Enhancer of rudimentary homolog, here from the Closterium peracerosum-strigosum-littorale complex, posed a mixed chemical problem. Its largely helical site set tyrosines and aliphatic side chains among charged groups, so an antibody Fv had to cover greasy patches without stranding a charge. The structures and outcomes below are all model predictions, untested by experiment.

Target: MNGHTILLLQTAPQKSSCTYIEYPSTAEAIDGLCALFERRLKEMNPGVKNITYDISELYQFMESLPDLTALVLDESICAYVPFDRKRLKELAYQRLSKLAGVQ

Starting binder: VH: QVQLQQSGPGLVKPSQTLSLTCGISGDSISNSYASWNWLRQSPSRGLEWLGRTYYFLSWENDYAVSMKSRITINPDTSRNQFSLQLNSVTPEDTAVYYCARVGDPDDSDPDDDLDVWGRGTLVTVSS VL: QSVLTQPPSASGTPGQRVTISCSGSSSILRYLFVNWYQQVPGKPPKLLIYYDNKRPSGVSDRFSGSKSGTSASLAISGLQSEDEADYYCEAGGPPAAITVFGGGTKLTVL

Co-folded model of the target and the binder:
């Protein structure tokens, strides 16, 4: 559930944009994915100091990536389990609901 | 078509455990595209989500922050049902309790209802 | 005391348009989807609007949802006597994961 996580992503149409980012936990991987989105928002809005966004905008960002998958270590089977965009959206919701103070 | 049947006692004494069961027909509790929820409704608090159980690679639970210390929701795959246990109840836990199935709007089966609710069970907490 | 605030009541006459508001903190309304539920007296709630503005199959296009800033709104056009019910906003996530409800609005059709 919250094991070592490898975020696999392609950020542009070119295959050279494929990359891997390792995180100690799935929660940190989701923080990293959200940070990537937030950095993109800052780049598109360079004069804005306090950028806010809707969950729908984060989801559109996640769908816009040519590839997005997480490999999450399940220590009980000593193997990485793939999490697709749908599961990653659910995990992002869990993070955002905690930030909103409702979970 | 999915239907939910609630059962359990309607009267519980303070400090005891409230126990309810929700039976499922027309779907499997192990369906990864659905979550199985308990909610309640009272005149003073309105409608409250209590928690859910669902299967995705393993059984998962989400509980409302206010309820985490007292609540347990368990799936029973052999009986195709799920339960609510709420410990240490007080008269403020008096409410109509609902179970509900919430489906995935992005699922490939557009004929299914997105939400299906049980009929509701009035539970009174009184000495 | 609800984290989502709705007016306790609303009213309209048949054929008119009514809006019901739902207010909350910027973090709740931005970080979560707003859903709406209709509850006819004596029945359980039923999903009316999800993901801010989408309708489930079978829900009339007289119902529409919108969200901006710290507020969300349910609009009912062509008001009918059958629309007399309680309406709840809810902030939630995918797949329409229920999280927190507003206090509800009783709609009366005059």
């Amino acid at each position: 559930m919250n094991g070592h996580t490898i975020l696999l992503l392609q950020t542009a149409p070119q295959k050279s944009s494929c990359t891997y980012i390792e995180y100690p936990s799935t929660a940190e991987a989701i923080d990293g994915l959200c940070a990537l989105f937030e950095r993109r928002l800052k780049e598109m809005n360079p004069g804005v100091k306090n950028i806010t966004y809707d969950i729908s905008e984060l989801y559109q960002f996640m769908e816009s990536l040519p590839d997005l998958t997480a490999l999450v270590l399940d220590e009980s089977i000593c193997a990485y389990v793939p999490f697709d965009r749908k599961r990653l959206k659910e995990l992002a919701y869990q993070r955002l609901s905690k930030l909103a103070g409702v979970q | 078509q999915v239907q939910l049947q609630q059962s359990g006692p309607g009267l519980v004494k303070p400090s005891q455990t409230l126990s309810l069961t929700c039976g499922i027909s027309g779907d499997s509790i192990s369906n990864s595209y659905a979550s199985w929820n308990w909610l309640r409704q009272s005149p003073s608090r309105g409608l409250e989500w209590l928690g859910r159980t669902y299967y995705f690679l393993s059984w998962e639970n989400d509980y409302a922050v206010s309820m985490k210390s007292r609540i347990t929701i368990n799936p029973d795959t052999s009986r195709n049902q799920f339960s609510l246990q709420l410990n240490s109840v007080t008269p403020e836990d008096t409410a109509v309790y609902y179970c509900a199935r919430v489906g995935d709007p992005d699922d490939s089966d557009p004929d299914d209802d997105l939400d299906v609710w049980g009929r509701g069970t009035l539970v009174t907490v009184s000495s | 005391q609800s984290v989502l605030t709705q007016p306790p009541s609303a009213s309209g006459t048949p054929g008119q348009r009514v809006t019901i508001s739902c207010s909350g903190s910027s973090s709740i309304l931005r970080y979560l989807f707003v859903n709406w539920y209709q509850q006819v007296p004596g029945k359980p709630p039923k999903l009316l609007i999800y993901y801010d503005n989408k309708r489930p199959s079978g829900v009339s296009d007289r119902f529409s949802g919108s969200k901006s800033g710290t507020s969300a709104s349910l609009a009912i056009s062509g008001l009918q006597s059958e629309d007399e019910a309680d309406y709840y906003c809810e902030a939630g996530g995918p797949p329409a994961a229920i999280t927190v409800f507003g206090g509800g609005t009783k709609l009366t059709v005059l």

Numbering is sequential along each chain, and each variant was compared with the current lead, initially the starting binder.

The first variant paired heavy F56P with light L29N. The phenylalanine had rested against target R87, while the leucine only grazed target D54. The predicted call: worse. No reliable pose emerged. Losing an aromatic face against arginine may have hurt, but the swaps were not separated.

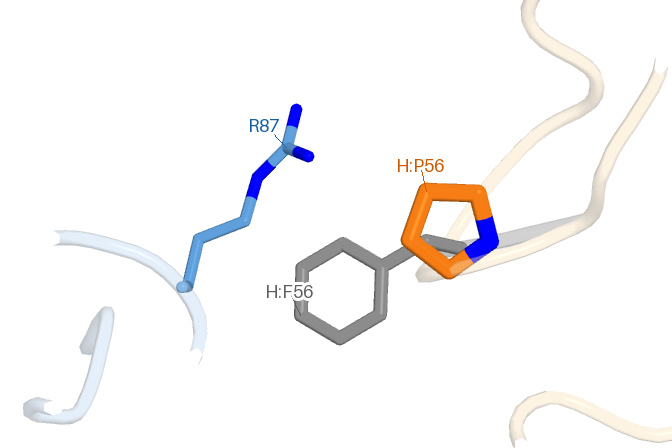
Heavy F56P near target R87, overlaid on the earlier pose, with the old side chain gray, the new one orange and target residues blue. Dashes in these pictures mark polar contacts in a single prediction; the text goes by what most predictions agree on, which may be fewer bonds.

Light S27F and F33G replaced a serine that brushed target A100 and a ring lying against target I55, S56 and Y59. This pair, compared with the lead, was predicted to reduce affinity. Its placement was uncertain. Glycine would leave that patch uncovered, though the added bulk at light 27 could also have mattered.

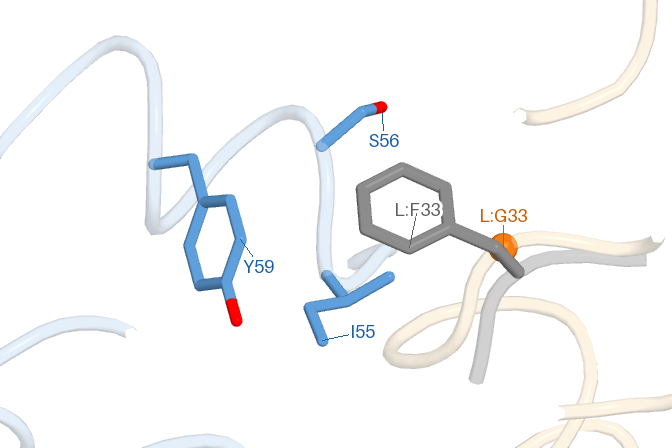
Light F33G overlaid on the earlier pose, with target I55, S56 and Y59.

Light L32F enlarged a leucine nestled against target Y93 and S97. When it was applied, modelled binding went down. The complex had no dependable pose, suggesting that a rigid ring fitted poorly beside this helix.

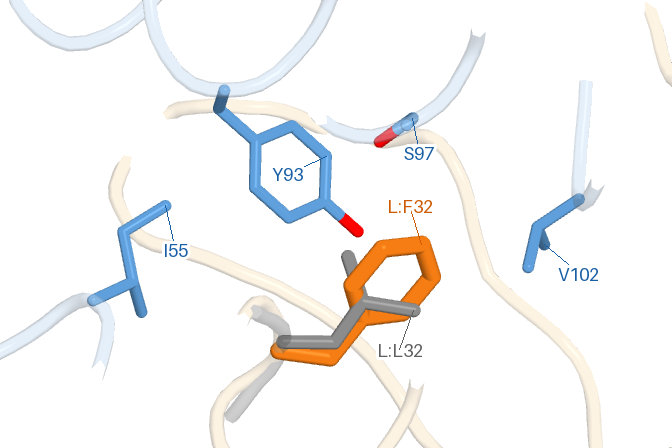
Light L32F with target I55, Y93, S97 and V102.

Light T99N changed a threonine that hydrogen-bonded to target Y93 and touched target V102. The computed call: worse. No clear binding geometry remained. Asparagine can also form hydrogen bonds, but its different reach and missing methyl group probably made it a poor substitute.

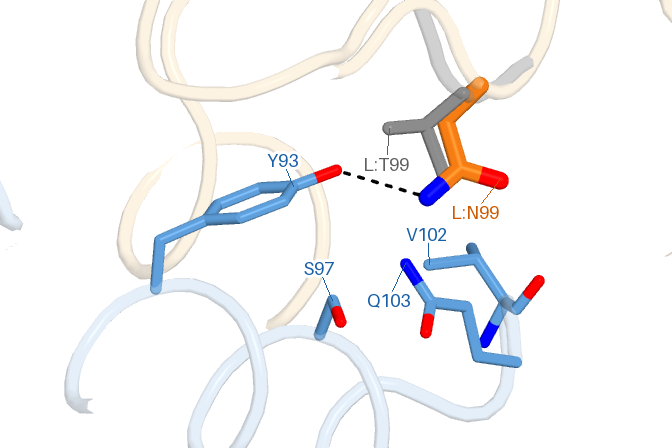
Light T99N with target Y93, S97, V102 and Q103.

Light S27T, G92R and T99I altered that threonine again, along with a serine skimming target A100 and a glycine skimming target Y93. Together they were predicted to reduce affinity. The model could not settle on a pose. Isoleucine lacks the hydroxyl and arginine needs far more room than glycine, so either might have contributed.

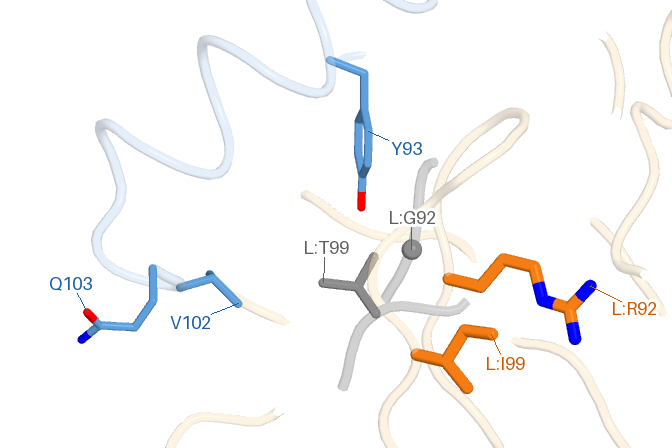
Light T99I and G92R with target Y93, V102 and Q103.

Heavy E60G came with light S27R and P94F. The glutamate and serine had marginal contacts with target M1 and A100, respectively, and the proline sat against target Y59 and Y93. With all three applied, predicted binding fell. The pose was unreliable, leaving no way to apportion the loss.

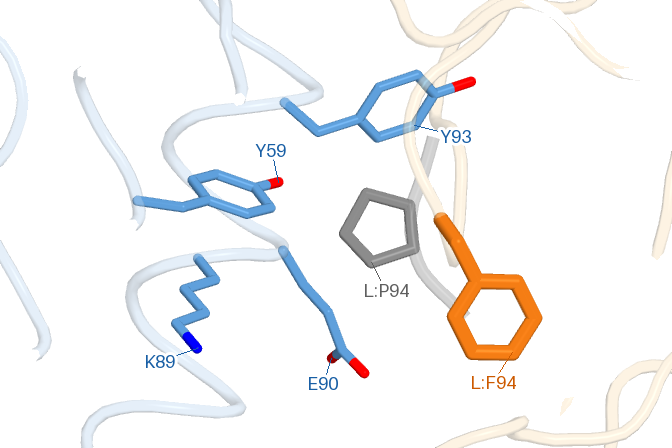
Light P94F overlaid on the earlier pose, with target Y59, K89, E90 and Y93.

Light I28S and R30Y replaced an isoleucine touching target V102 and an arginine running along target T52, Y53 and D54, its backbone hydrogen-bonded to that of target I55. The modelled call: worse. No convincing pose was found. Both hydrophobic cover and a positive charge near an aspartate had been removed, and either could have counted.

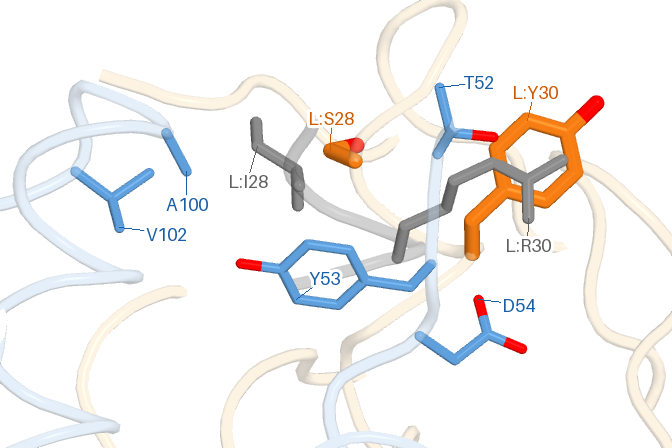
Light R30Y and I28S overlaid on the earlier pose, with target T52, Y53, D54, A100 and V102.

Light I28K changed the isoleucine beside target V102 on its own. Relative to the lead, it was predicted to reduce affinity. The placement was again doubtful. As with serine, a polar residue probably made a poor neighbour for valine.

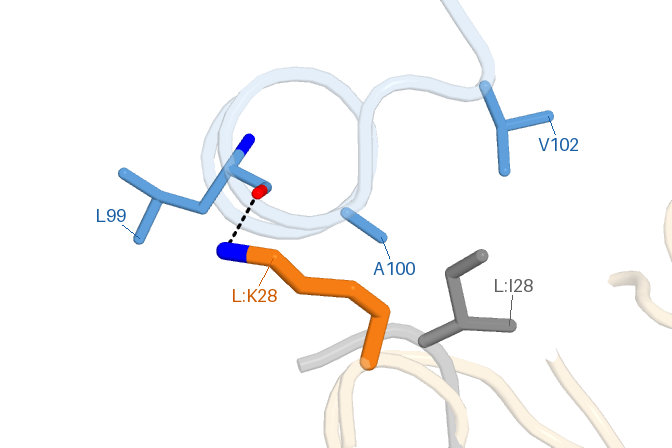
Light I28K with target L99, A100 and V102.

Light Y31R and D52N replaced a tyrosine contacting target Y53, L96, L99 and A100 and an aspartate with no steady partner. With both applied, predicted binding went up, and this variant became the lead. Light R31 kept all those contacts except Y53, presumably using its aliphatic stem. Light N52 grazed target D54 and S56, and light K67 gained a salt bridge to target D54. Removing a negative charge near that aspartate plausibly helped, although neither swap was tried alone.

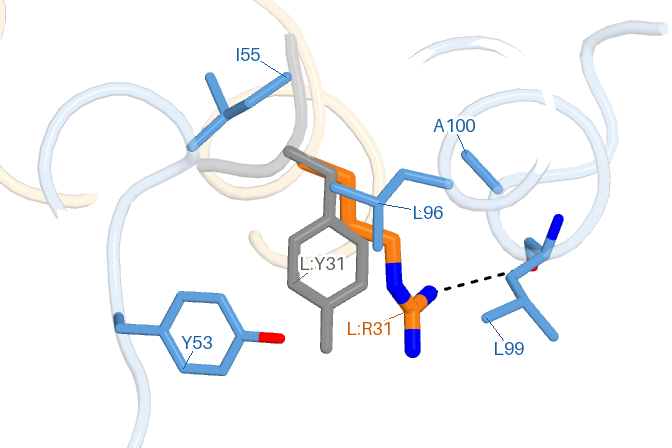
Light Y31R with target Y53, I55, L96, L99 and A100.

Light P94F returned by itself, at a proline that now leaned on target Y93. The predicted call: far better, so it was carried forward. Yet the new ring scarcely touched Y93. Instead, heavy S32 gained a hydrogen bond to target R87, heavy Y33 met the same arginine, and heavy D106 met target K86. Heavy W49 and D62 lost target Q103, and D62 also lost its hydrogen bond to target Q94. Replacing proline may have let the loop relax and the antibody reseat. Its earlier showing had involved two companion swaps and a different lead.

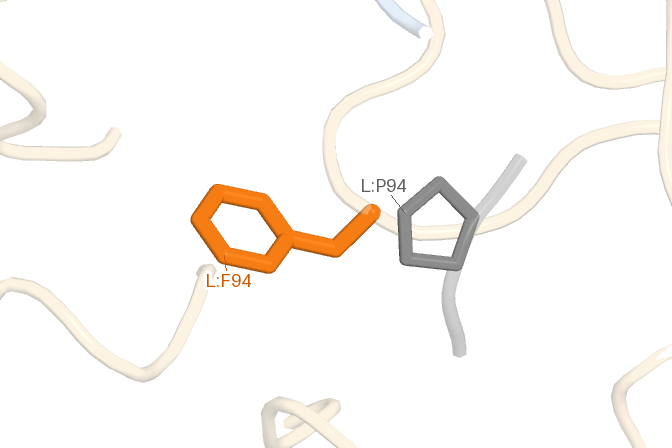
Light P94F, with the old binder overlaid on the new pose and no target residue close enough to draw.

Heavy S58R lengthened a serine with no steady target contact. Against the new lead, it was predicted to reduce affinity sharply. No trustworthy pose remained, and the serine's contacts offered no explanation.

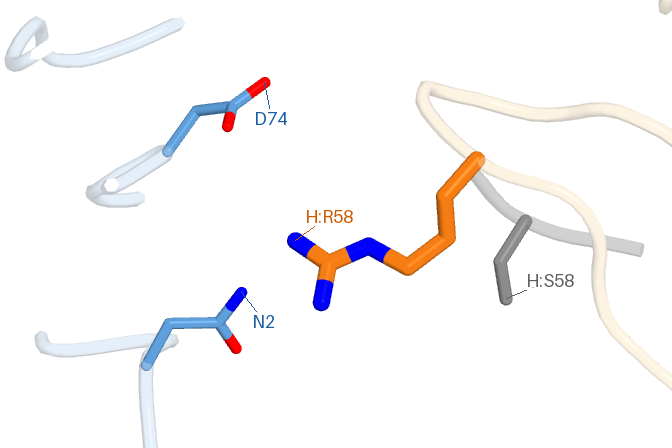
Heavy S58R with target N2 and D74.

Heavy I29V and L57T were combined with light A97L. The isoleucine had no steady partner, the leucine touched target M1 and F83, and the alanine touched target K98 while its backbone hydrogen-bonded to target S97. Once these were applied, modelled binding rose, and all three entered the lead. Heavy V29 stayed off the interface, heavy T57 kept only target F83, and light L97 added target Q94 to the alanine's contacts. Light N52 gained a hydrogen bond to target D54, while light R30 lost target Y53. The larger leucine may have covered the helix better, but its contribution was not isolated.

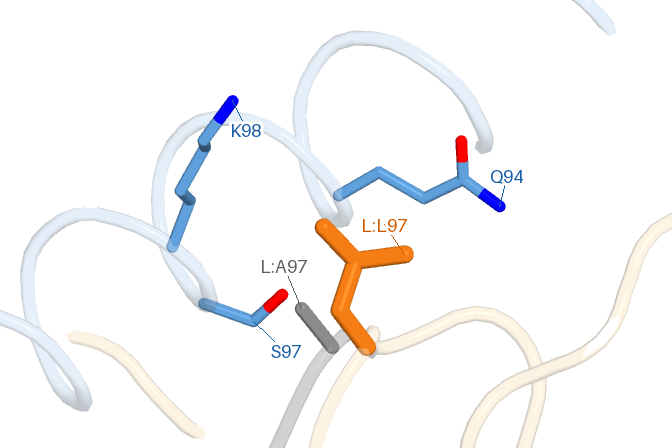
Light A97L with target Q94, S97 and K98.

Heavy D104Y accompanied light L32I and F33L. The aspartate sat near the like charge of target E90, and the leucine touched target Y93, S97 and A100. The phenylalanine covered target I55, S56, Y59 and Y93, with a backbone hydrogen bond to the last. The computed call: far worse. The pose became uncertain. Reshaping two closely fitted neighbours may have outweighed any relief of charge repulsion.

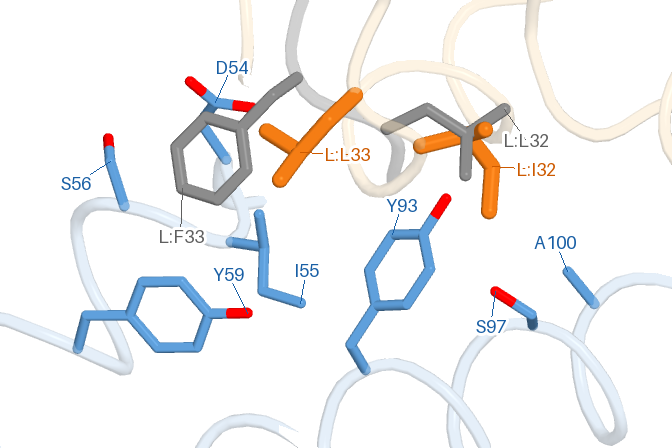
Light F33L and L32I with target D54, I55, S56, Y59, Y93, S97 and A100.

Light L32Y revisited the leucine against target Y93, S97 and A100. Compared with the lead, it was predicted to reduce affinity greatly. The tyrosine kept only S97. Light L97 now pressed against target S97 but lost its hydrogen bond there, light R31 lost target L99, and light N52 lost its bond to target D54. Like phenylalanine, tyrosine seemed the wrong shape for this space.

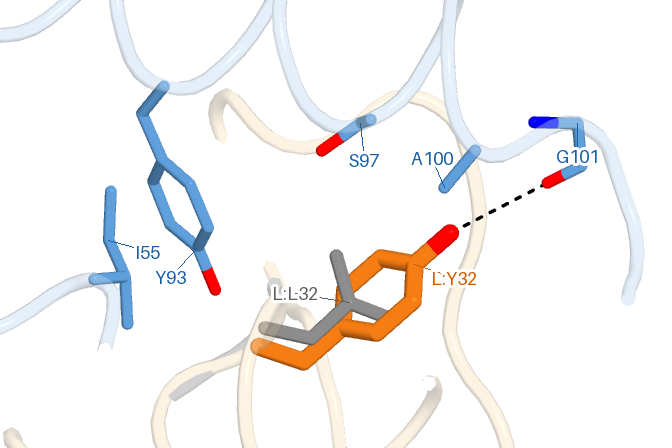
Light L32Y with target I55, Y93, S97, A100 and G101.

Light G92D added a side chain to a glycine whose backbone hydrogen-bonded to target Y93. When it was applied, predicted binding dropped steeply. No credible pose survived. Arginine had also appeared here in a weaker variant, so lack of room, or a need for glycine's flexibility, seemed likelier than a charge preference.

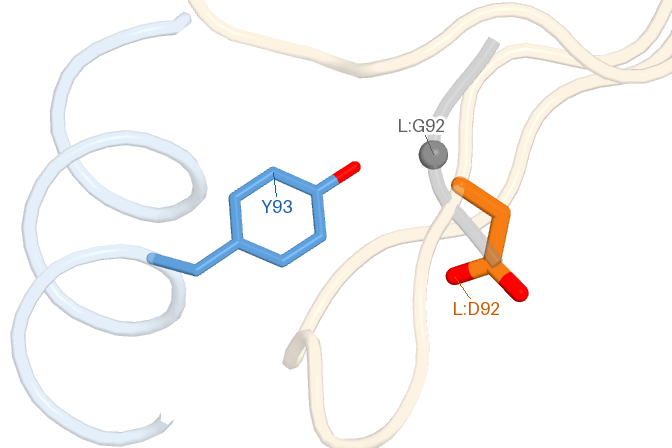
Light G92D with target Y93.

The best design overall carried heavy I29V and L57T with light Y31R, D52N, P94F and A97L. Its interface was confidently modelled, and it was predicted to bind far better than the start.

Final binder: VH: QVQLQQSGPGLVKPSQTLSLTCGISGDSVSNSYASWNWLRQSPSRGLEWLGRTYYFTSWENDYAVSMKSRITINPDTSRNQFSLQLNSVTPEDTAVYYCARVGDPDDSDPDDDLDVWGRGTLVTVSS VL: QSVLTQPPSASGTPGQRVTISCSGSSSILRRLFVNWYQQVPGKPPKLLIYYNNKRPSGVSDRFSGSKSGTSASLAISGLQSEDEADYYCEAGGFPALITVFGGGTKLTVL

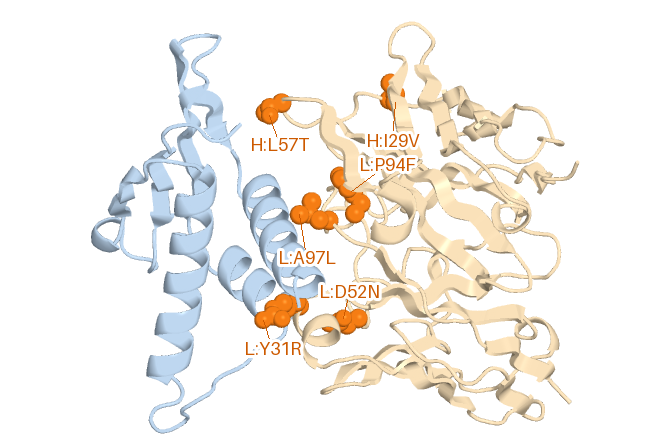
The final complex, with the target pale blue, the binder pale orange and side chains that differ from the start as orange spheres.

The predictions favored a close fit around target Y93: leucine at light 32, glycine at light 92, and phenylalanine at light 33 reaching across to target I55 and Y59. Phenylalanine at light 94 was strongly favored in the improved lead, apparently indirectly. Long side chains at light 31 and 97 covered the target helix from Q94 to A100, while a neutral amide at light 52 and lysine at light 67 complemented target D54. On the heavy chain, the favored design set aromatic Y33 and F56 against target K86, F83 and R87, and acidic D106 against target K89.

The predictions argued against aromatic rings at light 32, side chains at light 92 and arginine at heavy 58. In the starting pose, they also disfavored polar residues at light 28 and giving up threonine at light 99.